# Mutating a nanobody against a Penicillium RNase III domain-containing protein

Target, an RNase III domain-containing protein from Penicillium: MVRQLSLSSEEEVALAQIAGYRFKNKKLLEIAIQSRGSNFLWQGNERLSVLGQTTLTMCIELIGCATGQYKVEMDASRKELASRERLIQLGRNLGLAKFIRLGNSCPGTVAPGQMLSAVQALIAAIYLDSSMDIQQIMHVLNHMGLISGTYDQVLRYVE

Starting nanobody, numbered sequentially along the chain: QVQLVESGGGLVQAGGSLRLACIASGRTSSIYLMAWFRQAPGKEREFVAAITWSDGDAYYGESVKGRFTISRDNAKNTVYLQMNRLKPEDTAVYFCAATTNPFARLRDPESYDFWGQGTQVTVSS

Here is the predicted structure of the unmutated complex.
């Protein structure tokens, strides 16, 4: 239901455990789980999903630099780790489907595109809520299983 | 763990062709890249070709580009190296390698975690 946009305390705790991150501004989290509604004037999580994909690929590329990859290898890693299919499967495995708000005209199961947008938007929401803290978002991406590199590897690269 | 078994090596005349195969077994679902390397006596291992497991994107060393083709058979968990227009300088032991590391440097043998025992390719003039 569209009017069920707010999160219960129970849902906030569950999502915090999934992400390994506790939101300071729960409104960002509430936006991240909203799919675009059919006839409403707002876009749901679409803006956050665009930012989330960029945030993910930036983190992948930072690790690529730190591990000594060349451009070809960085391109391959980004394609593999940030693929539509991988992000959808990860979102399903994390159990995100039950939190995604579908709107009045979208009954039933979460579509692949809605899952993709929610995963991407969650990444962006955490990045923004953490005040764009690269160390924090890399930790979260590792916790969620999206990447295997760490911020410490990046620090060693620039030293 | 991933186990790799190569086959298809042998003796061939210059200008000839061979097809190598590498069968992967074990925890193959986690493989990111499979690759072929080769080593001639007294030399370092040289990158030959690599293929991404999920998308099948292929990468080649400069000395084999245009002559060798790497491919993957999803049903058999097998990677092939088709070697055409073979030259005596292609003589080496050919090793199959795999990595689960999505940040691998694809041309660097140290990025690969699993290795086969190798198969000898000898190209006579």
């Amino acid at each position: 239901m569209v009017r069920q946009l707010s999160l219960s305390s129970e849902e906030e705790v569950a999502l915090a455990q999934i992400a390994g991150y506790r939101f300071k501004n729960k409104k960002l989290l509430e936006i991240a789980i909203q799919s675009r509604g059919s006839n409403f004037l707002w876009q749901g999580n679409e803006r956050l999903s665009v930012l989330g994909q960029t945030t993910l690929t930036m983190c992948i590329e930072l690790i690529g630099c730190a591990t000594g990859q060349y451009k070809v290898e960085m391109d391959a890693s980004r394609k593999e780790l940030a693929s539509r299919e991988r992000l959808i499967q990860l979102g399903r495995n994390l159990g995100l489907a039950k939190f995604i708000r579908l709107g009045n005209s979208c009954p039933g199961t979460v579509a692949p595109g809605q899952m993709l947008s929610a995963v991407q938007a969650l990444i962006a929401a955490i990045y923004l809520d953490s005040s764009m803290d690269i160390q924090q978002i890399m930790h979260v991406l590792n916790h969620m299983g999206l990447i295997s590199g760490t911020y410490d590897q990046v620090l060693r690269y620039v030293e | 763990q991933v186990q790799l078994v190569e086959s298809g090596g042998g003796l061939v005349q210059a200008g000839g062709s061979l097809r190598l195969a590498c069968i992967a077994s074990g925890r193959t679902s986690s493989i990111y890249l499979m690759a072929w390397f080769r080593q001639a006596p007294g030399k370092e291992r040289e990158f030959v070709a690599a293929i991404t497991w999920s998308d099948g994107d292929a990468y080649y060393g400069e000395s084999v580009k245009g002559r060798f083709t790497i491919s993957r058979d999803n049903a058999k968990n097998t990677v092939y190296l088709q070697m055409n227009r073979l030259k005596p300088e292609d003589t080496a032991v050919y090793f199959c390698a795999a990595t689960t590391n999505p940040f691998a440097r694809l041309r660097d043998p140290e990025s690969y975690d699993f290795w086969g025992q190798g198969t000898q390719v000898t190209v006579s003039s």

Every structure and binding outcome described here is computed, not measured.

## 1. p.Phe103Leu/p.Arg105Leu

The starting nanobody is the first template. In its CDR3, Phe103 rests against target Ile60, Ile63, Gln69 and Leu81, and Arg105 against target Gly68 and Gln69. Introducing these mutations sharply lowers predicted affinity. No reliable complex emerges, perhaps because leucine replaces neither the broad ring nor the long, charged side chain.

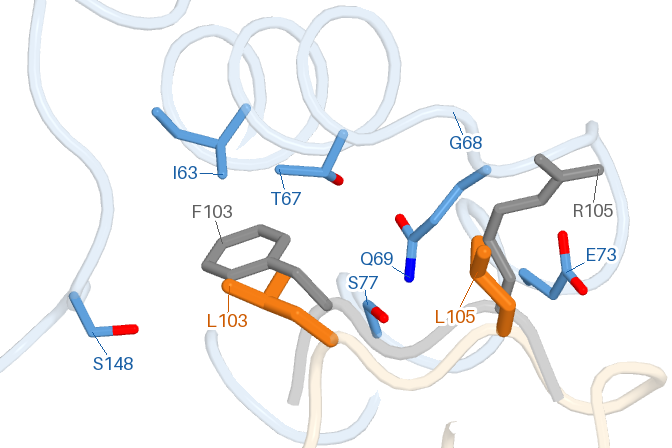
p.Phe103Leu/p.Arg105Leu near target Ile63, Gly68 and Gln69, with old side chains gray, new ones orange and target residues blue. Throughout, dashed lines are the polar contacts of just the one model drawn; some don't hold up in repeat predictions, and the text doesn't count them.

## 2. p.Tyr32Arg/p.Leu106Lys

CDR1 Tyr32 hydrogen-bonds to the target's Ser77 backbone and touches its Glu80, while CDR3 Leu106 meets target Glu73. As far as predicted binding goes, this pair is highly detrimental. The mutant's placement is uncertain, so adding positive charges near target glutamates is evidently not enough.

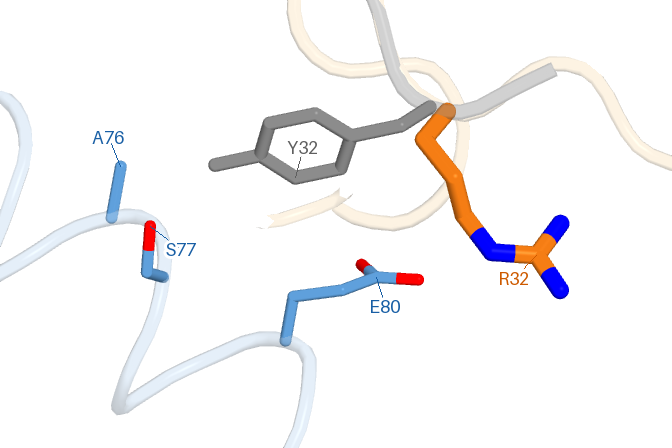
p.Tyr32Arg overlaid on the template's pose, near target Ala76, Ser77 and Glu80.

## 3. p.Ala104Leu/p.Leu106Phe

CDR3 Ala104 makes a backbone hydrogen bond to target Gln69, and Leu106 makes one to target Glu73. The prediction places this mutant above the template, which it replaces.

Both bonds survive, and Phe106 also reaches target Val72, plausibly adding hydrophobic contact. Binder Pro102 switches its backbone bond from target Ser77 to Gln69, which Arg105 stops touching.

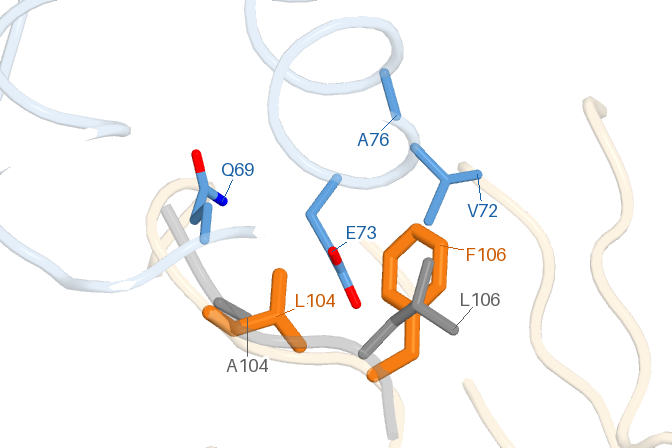
p.Ala104Leu/p.Leu106Phe near target Gln69, Val72 and Glu73.

## 4. p.Phe103Asp/p.Arg107Asp

Phe103 now lies against target Ile60, Ile63, Thr67 and Leu81, while CDR3 Arg107 has no lasting partner on the target. The predicted verdict is a severely impaired binder, with no dependable pose. Burying a carboxylate among hydrophobic side chains is probably costly.

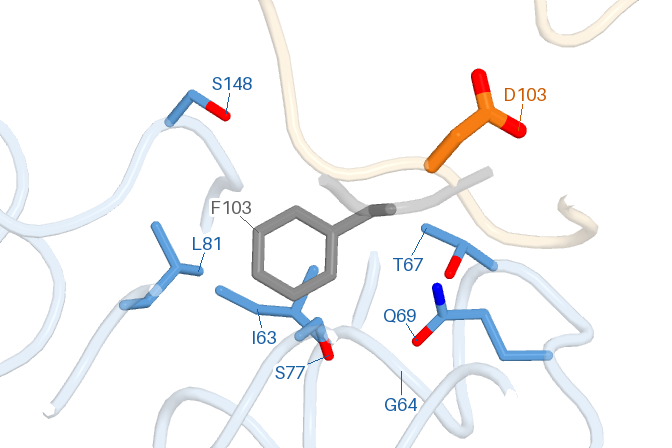
p.Phe103Asp overlaid on the template's pose, near target Ile63, Thr67 and Leu81.

## 5. p.Tyr32Val/p.Arg107Gly

Tyr32 touches target Ser77 and Glu80, and Arg107 makes no consistent contact. The modelled hold on the target becomes much looser, and the complex is poorly defined. Valine lacks tyrosine's reach and hydroxyl, and glycine may make CDR3 too flexible.

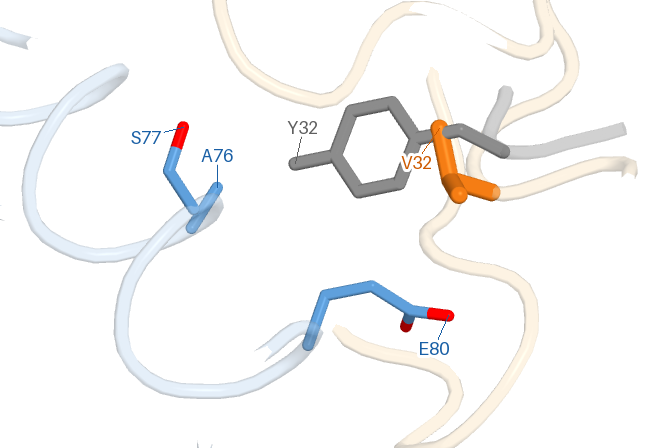
p.Tyr32Val near target Ala76, Ser77 and Glu80.

## 6. p.Asp55Gly/p.Phe106Leu

CDR2 Asp55 sits near the like charge of target Glu80, and Phe106 covers target Val72 and Glu73. Predicted binding worsens.

Gly55 forms a backbone bond to target Glu80, and binder Pro102 regains its bond to target Ser77. Leu106, however, misses target Val72, a loss that may outweigh the relief of charge repulsion.

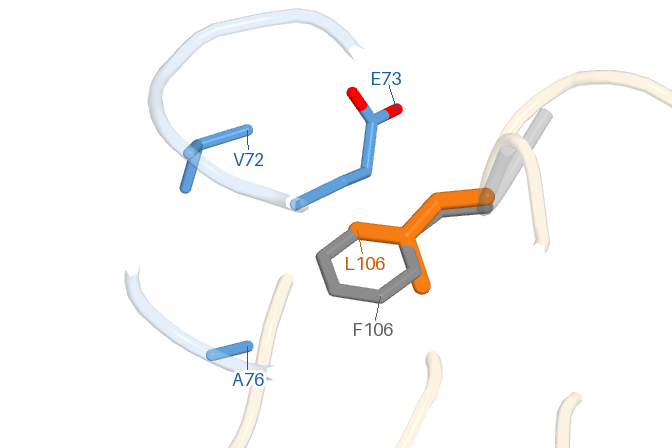
p.Phe106Leu near target Val72, Glu73 and Ala76.

## 7. p.Ser54Arg/p.Asp57Trp

In CDR2, Ser54 hydrogen-bonds to target Glu80, and Asp57 forms a salt bridge with target Lys79. Introducing these mutations lowers predicted affinity.

Arg54 only grazes target Glu80 and Arg86, Trp57 leans on target Lys79, and several CDR3 contacts rearrange. Giving up two matched polar interactions for bulk is the likely cost.

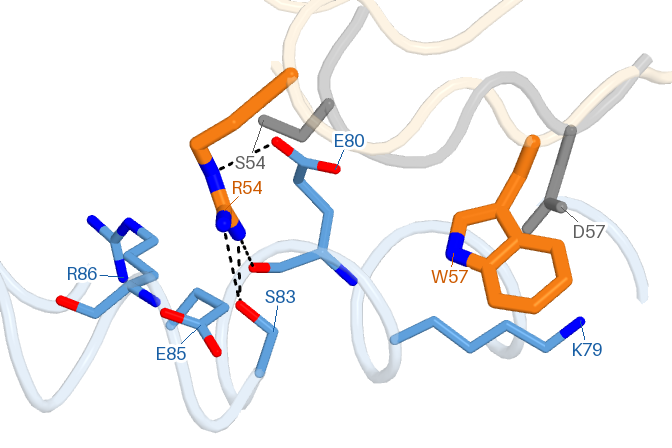
p.Ser54Arg/p.Asp57Trp near target Lys79, Glu80 and Arg86.

## 8. p.Asn101Ala/p.Arg105Lys

CDR3 Asn101 has no persistent target contact, whereas Arg105 touches target Gly68 and hydrogen-bonds to target Tyr70. For predicted binding, the pair is strongly detrimental, leaving no trustworthy pose. Lysine keeps the charge, so arginine's flat guanidinium group may matter, or Asn101 may support the loop.

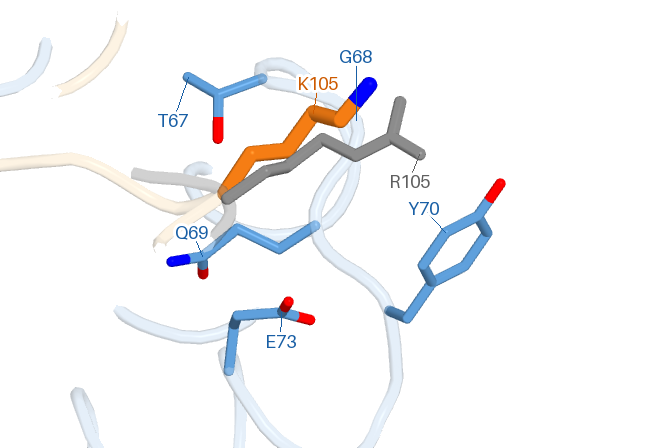
p.Arg105Lys overlaid on the template's pose, near target Gly68, Gln69 and Tyr70.

## 9. p.Asp55Asn/p.Pro102Val

Asp55 lies near target Glu80, while CDR3 Pro102 touches target Leu81 and makes a backbone bond to target Gln69. This mutant is predicted to outperform the template and takes its place.

Neutral Asn55 removes the like-charge pairing and just brushes target Lys79. Val102 bonds through its backbone to target Ser77 and nestles against Ser77, Glu80 and Leu81. Binder Phe103 also gains contact with target Ser77. Less repulsion and fuller packing could both contribute.

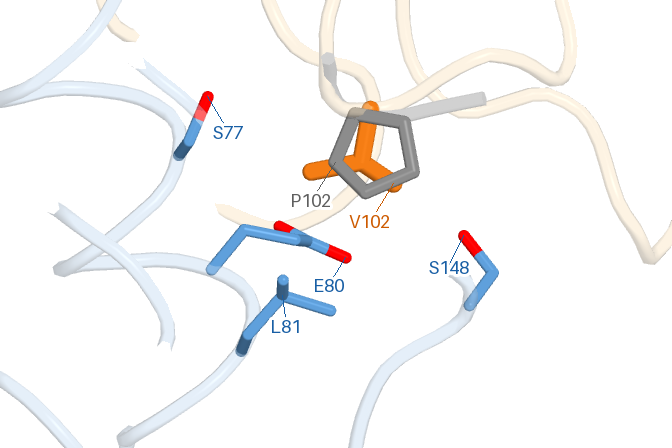
p.Pro102Val near target Ser77, Glu80 and Leu81.

## 10. p.Tyr59Phe/p.Phe103Leu

CDR2 Tyr59 rests on target Val72, and Phe103 fits among target Ile60, Ile63, Thr67, Gln69, Ser77 and Leu81. The computed verdict is a greatly impaired binder.

Leu103 retains only target Ile63 and Leu81, apparently underfilling the pocket. Phe59 merely skims target Val72 and Ala76, and binder Phe106 loses its Val72 contact.

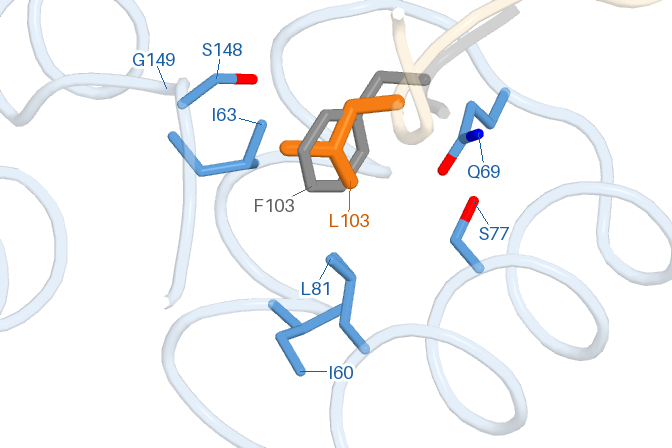
p.Phe103Leu near target Ile60, Ile63 and Leu81.

## 11. p.Leu104Phe/p.Phe106Glu

Leu104 makes a backbone bond to target Gln69, and Phe106 lies over target Val72 and Glu73. The predicted hold is far looser, with no well-defined complex. Glu106 would bring a negative charge beside target Glu73 while removing the ring, a plausible cause.

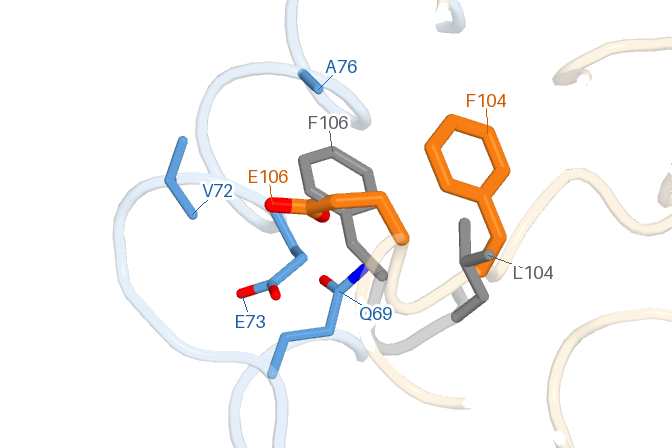
p.Leu104Phe/p.Phe106Glu overlaid on the template's pose, near target Gln69, Val72 and Glu73.

## 12. p.Tyr32Trp/p.Arg105Gln

In this template, Tyr32 bonds to the target's Ala76 backbone and touches its Glu80. Arg105 touches target Gly68 and bonds to its backbone. Predicted binding worsens markedly.

Trp32 contacts target Ala76 and hydrogen-bonds to target Glu80, while Gln105 stays on target Gly68 and bonds to the neighboring Thr67 backbone. These reasonable-looking contacts do not explain the drop.

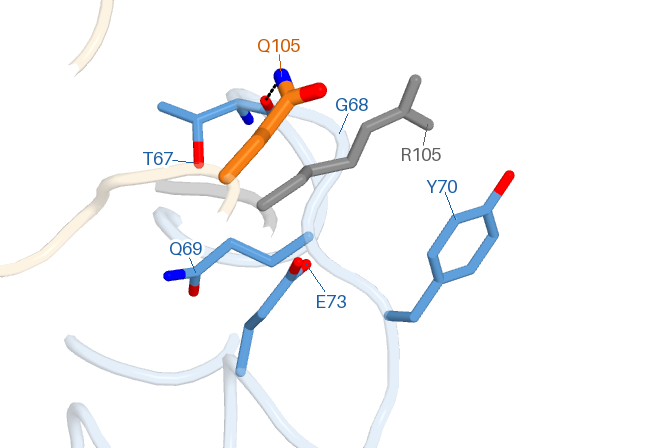
p.Arg105Gln near target Thr67, Gly68 and Gln69.

## 13. p.Leu104Val/p.Ser111His

Leu104 meets target Gln69 through a backbone bond, and CDR3 Ser111 has no stable target contact. Introducing this pair raises predicted affinity, making the mutant the new template.

Val104 keeps the bond, His111 finds no steady partner, and binder Arg105 loses its bond to target Gly68. The contacts do not account for the gain, though β-branched valine might restrain the loop.

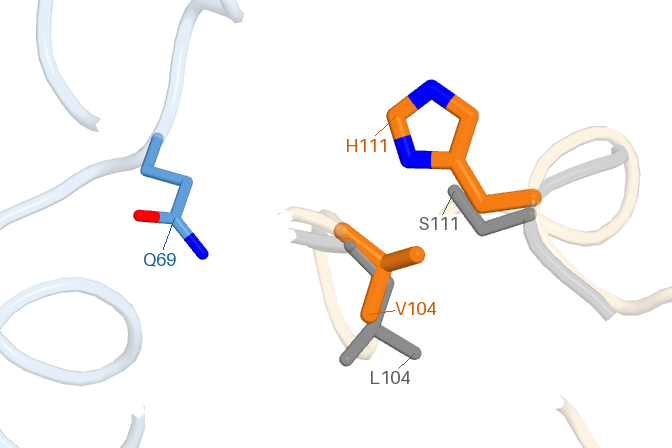
p.Leu104Val/p.Ser111His, with target Gln69.

## 14. p.Phe103Tyr/p.Phe106Tyr

Phe103 occupies the pocket lined by target Ile60, Ile63 and Leu81, and Phe106 covers target Val72 and Glu73. For predicted binding, the two added hydroxyls together are very detrimental.

Tyr103 picks up target Gly64 but loses Ile60 and Ser77. Tyr106 loses target Val72, and binder Val102 loses target Glu80. The polar tips may keep the rings from seating on hydrophobic surfaces.

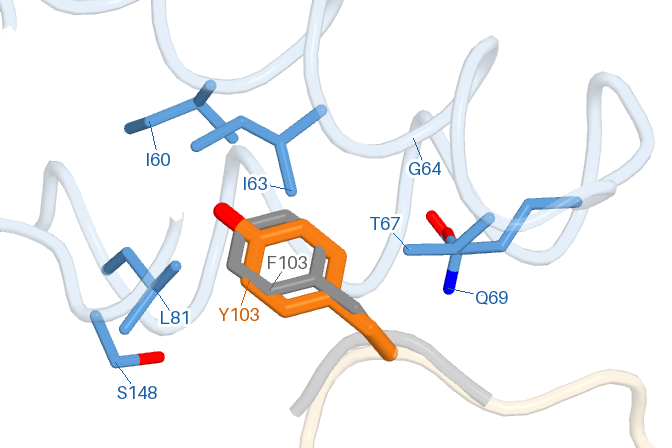
p.Phe103Tyr near target Ile63, Gly64, Thr67 and Leu81.

## 15. p.Ser54Tyr/p.Phe103Met

Ser54 hydrogen-bonds to target Glu80, and Phe103 sits in its pocket. The prediction puts this mutant far below the template, without a credible pose. Tyrosine may be too large at 54, and flexible methionine may be a poor substitute for a rigid ring.

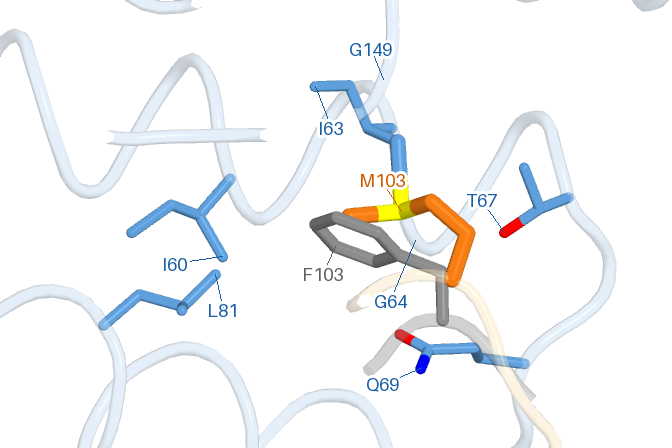
p.Phe103Met near target Ile60, Ile63 and Leu81.

## 16. p.Val102Asp/p.Phe103Thr

Val102 makes backbone bonds to target Gln69 and Ser77 and touches target Glu80 and Leu81, beside the pocket holding Phe103. The predicted verdict is a badly impaired binder whose placement is unresolved. Asp102 would probably repel target Glu80, and threonine would leave much of the pocket empty.

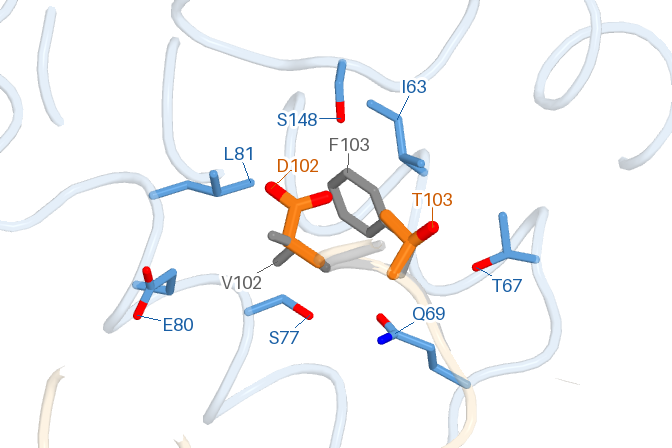
p.Val102Asp/p.Phe103Thr overlaid on the template's pose, near target Ile63, Glu80 and Leu81.

## What this target wants

The best design is mutant 13, which carries p.Asp55Asn/p.Pro102Val/p.Ala104Val/p.Leu106Phe/p.Ser111His. It is predicted to bind far better than the starting nanobody, with a confidently modelled interface.

Its sequence: QVQLVESGGGLVQAGGSLRLACIASGRTSSIYLMAWFRQAPGKEREFVAAITWSNGDAYYGESVKGRFTISRDNAKNTVYLQMNRLKPEDTAVYFCAATTNVFVRFRDPEHYDFWGQGTQVTVSS

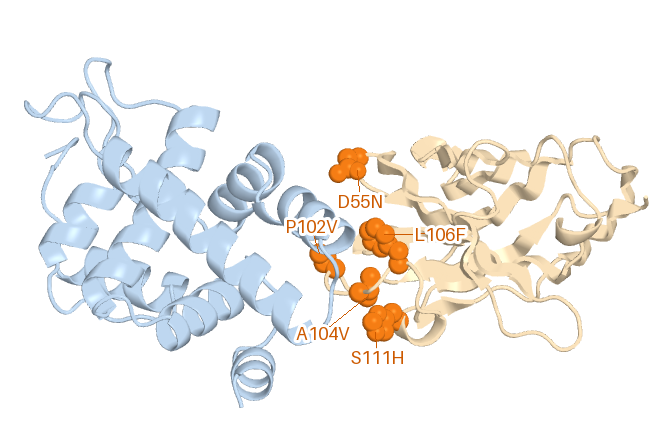
The final complex, with the target pale blue, the binder pale orange and side chains that differ from the start as orange spheres.

Mutations always come in pairs here, so preferences at single positions are inferences. The predictions favor an interface carried by binder residues 102 to 106. Phe103 fills the pocket at target Ile60, Ile63 and Leu81, and every mutant replacing it fares far worse. Beside it, the predictions favor compact, hydrophobic Val102 against target Ser77 and Leu81, Val104 with its backbone bond to target Gln69, Arg105 along the target's Gly68 to Tyr70 loop, and Phe106 over target Val72 and Glu73.

Around this core, they favor Tyr32 and small, polar Ser54 at target Glu80, a neutral asparagine at 55, Asp57 opposite target Lys79, and Tyr59 on target Val72. They argue against bulk at 54, new negative charges near target Glu73 or Glu80, and trading either CDR3 phenylalanine for something smaller or more polar.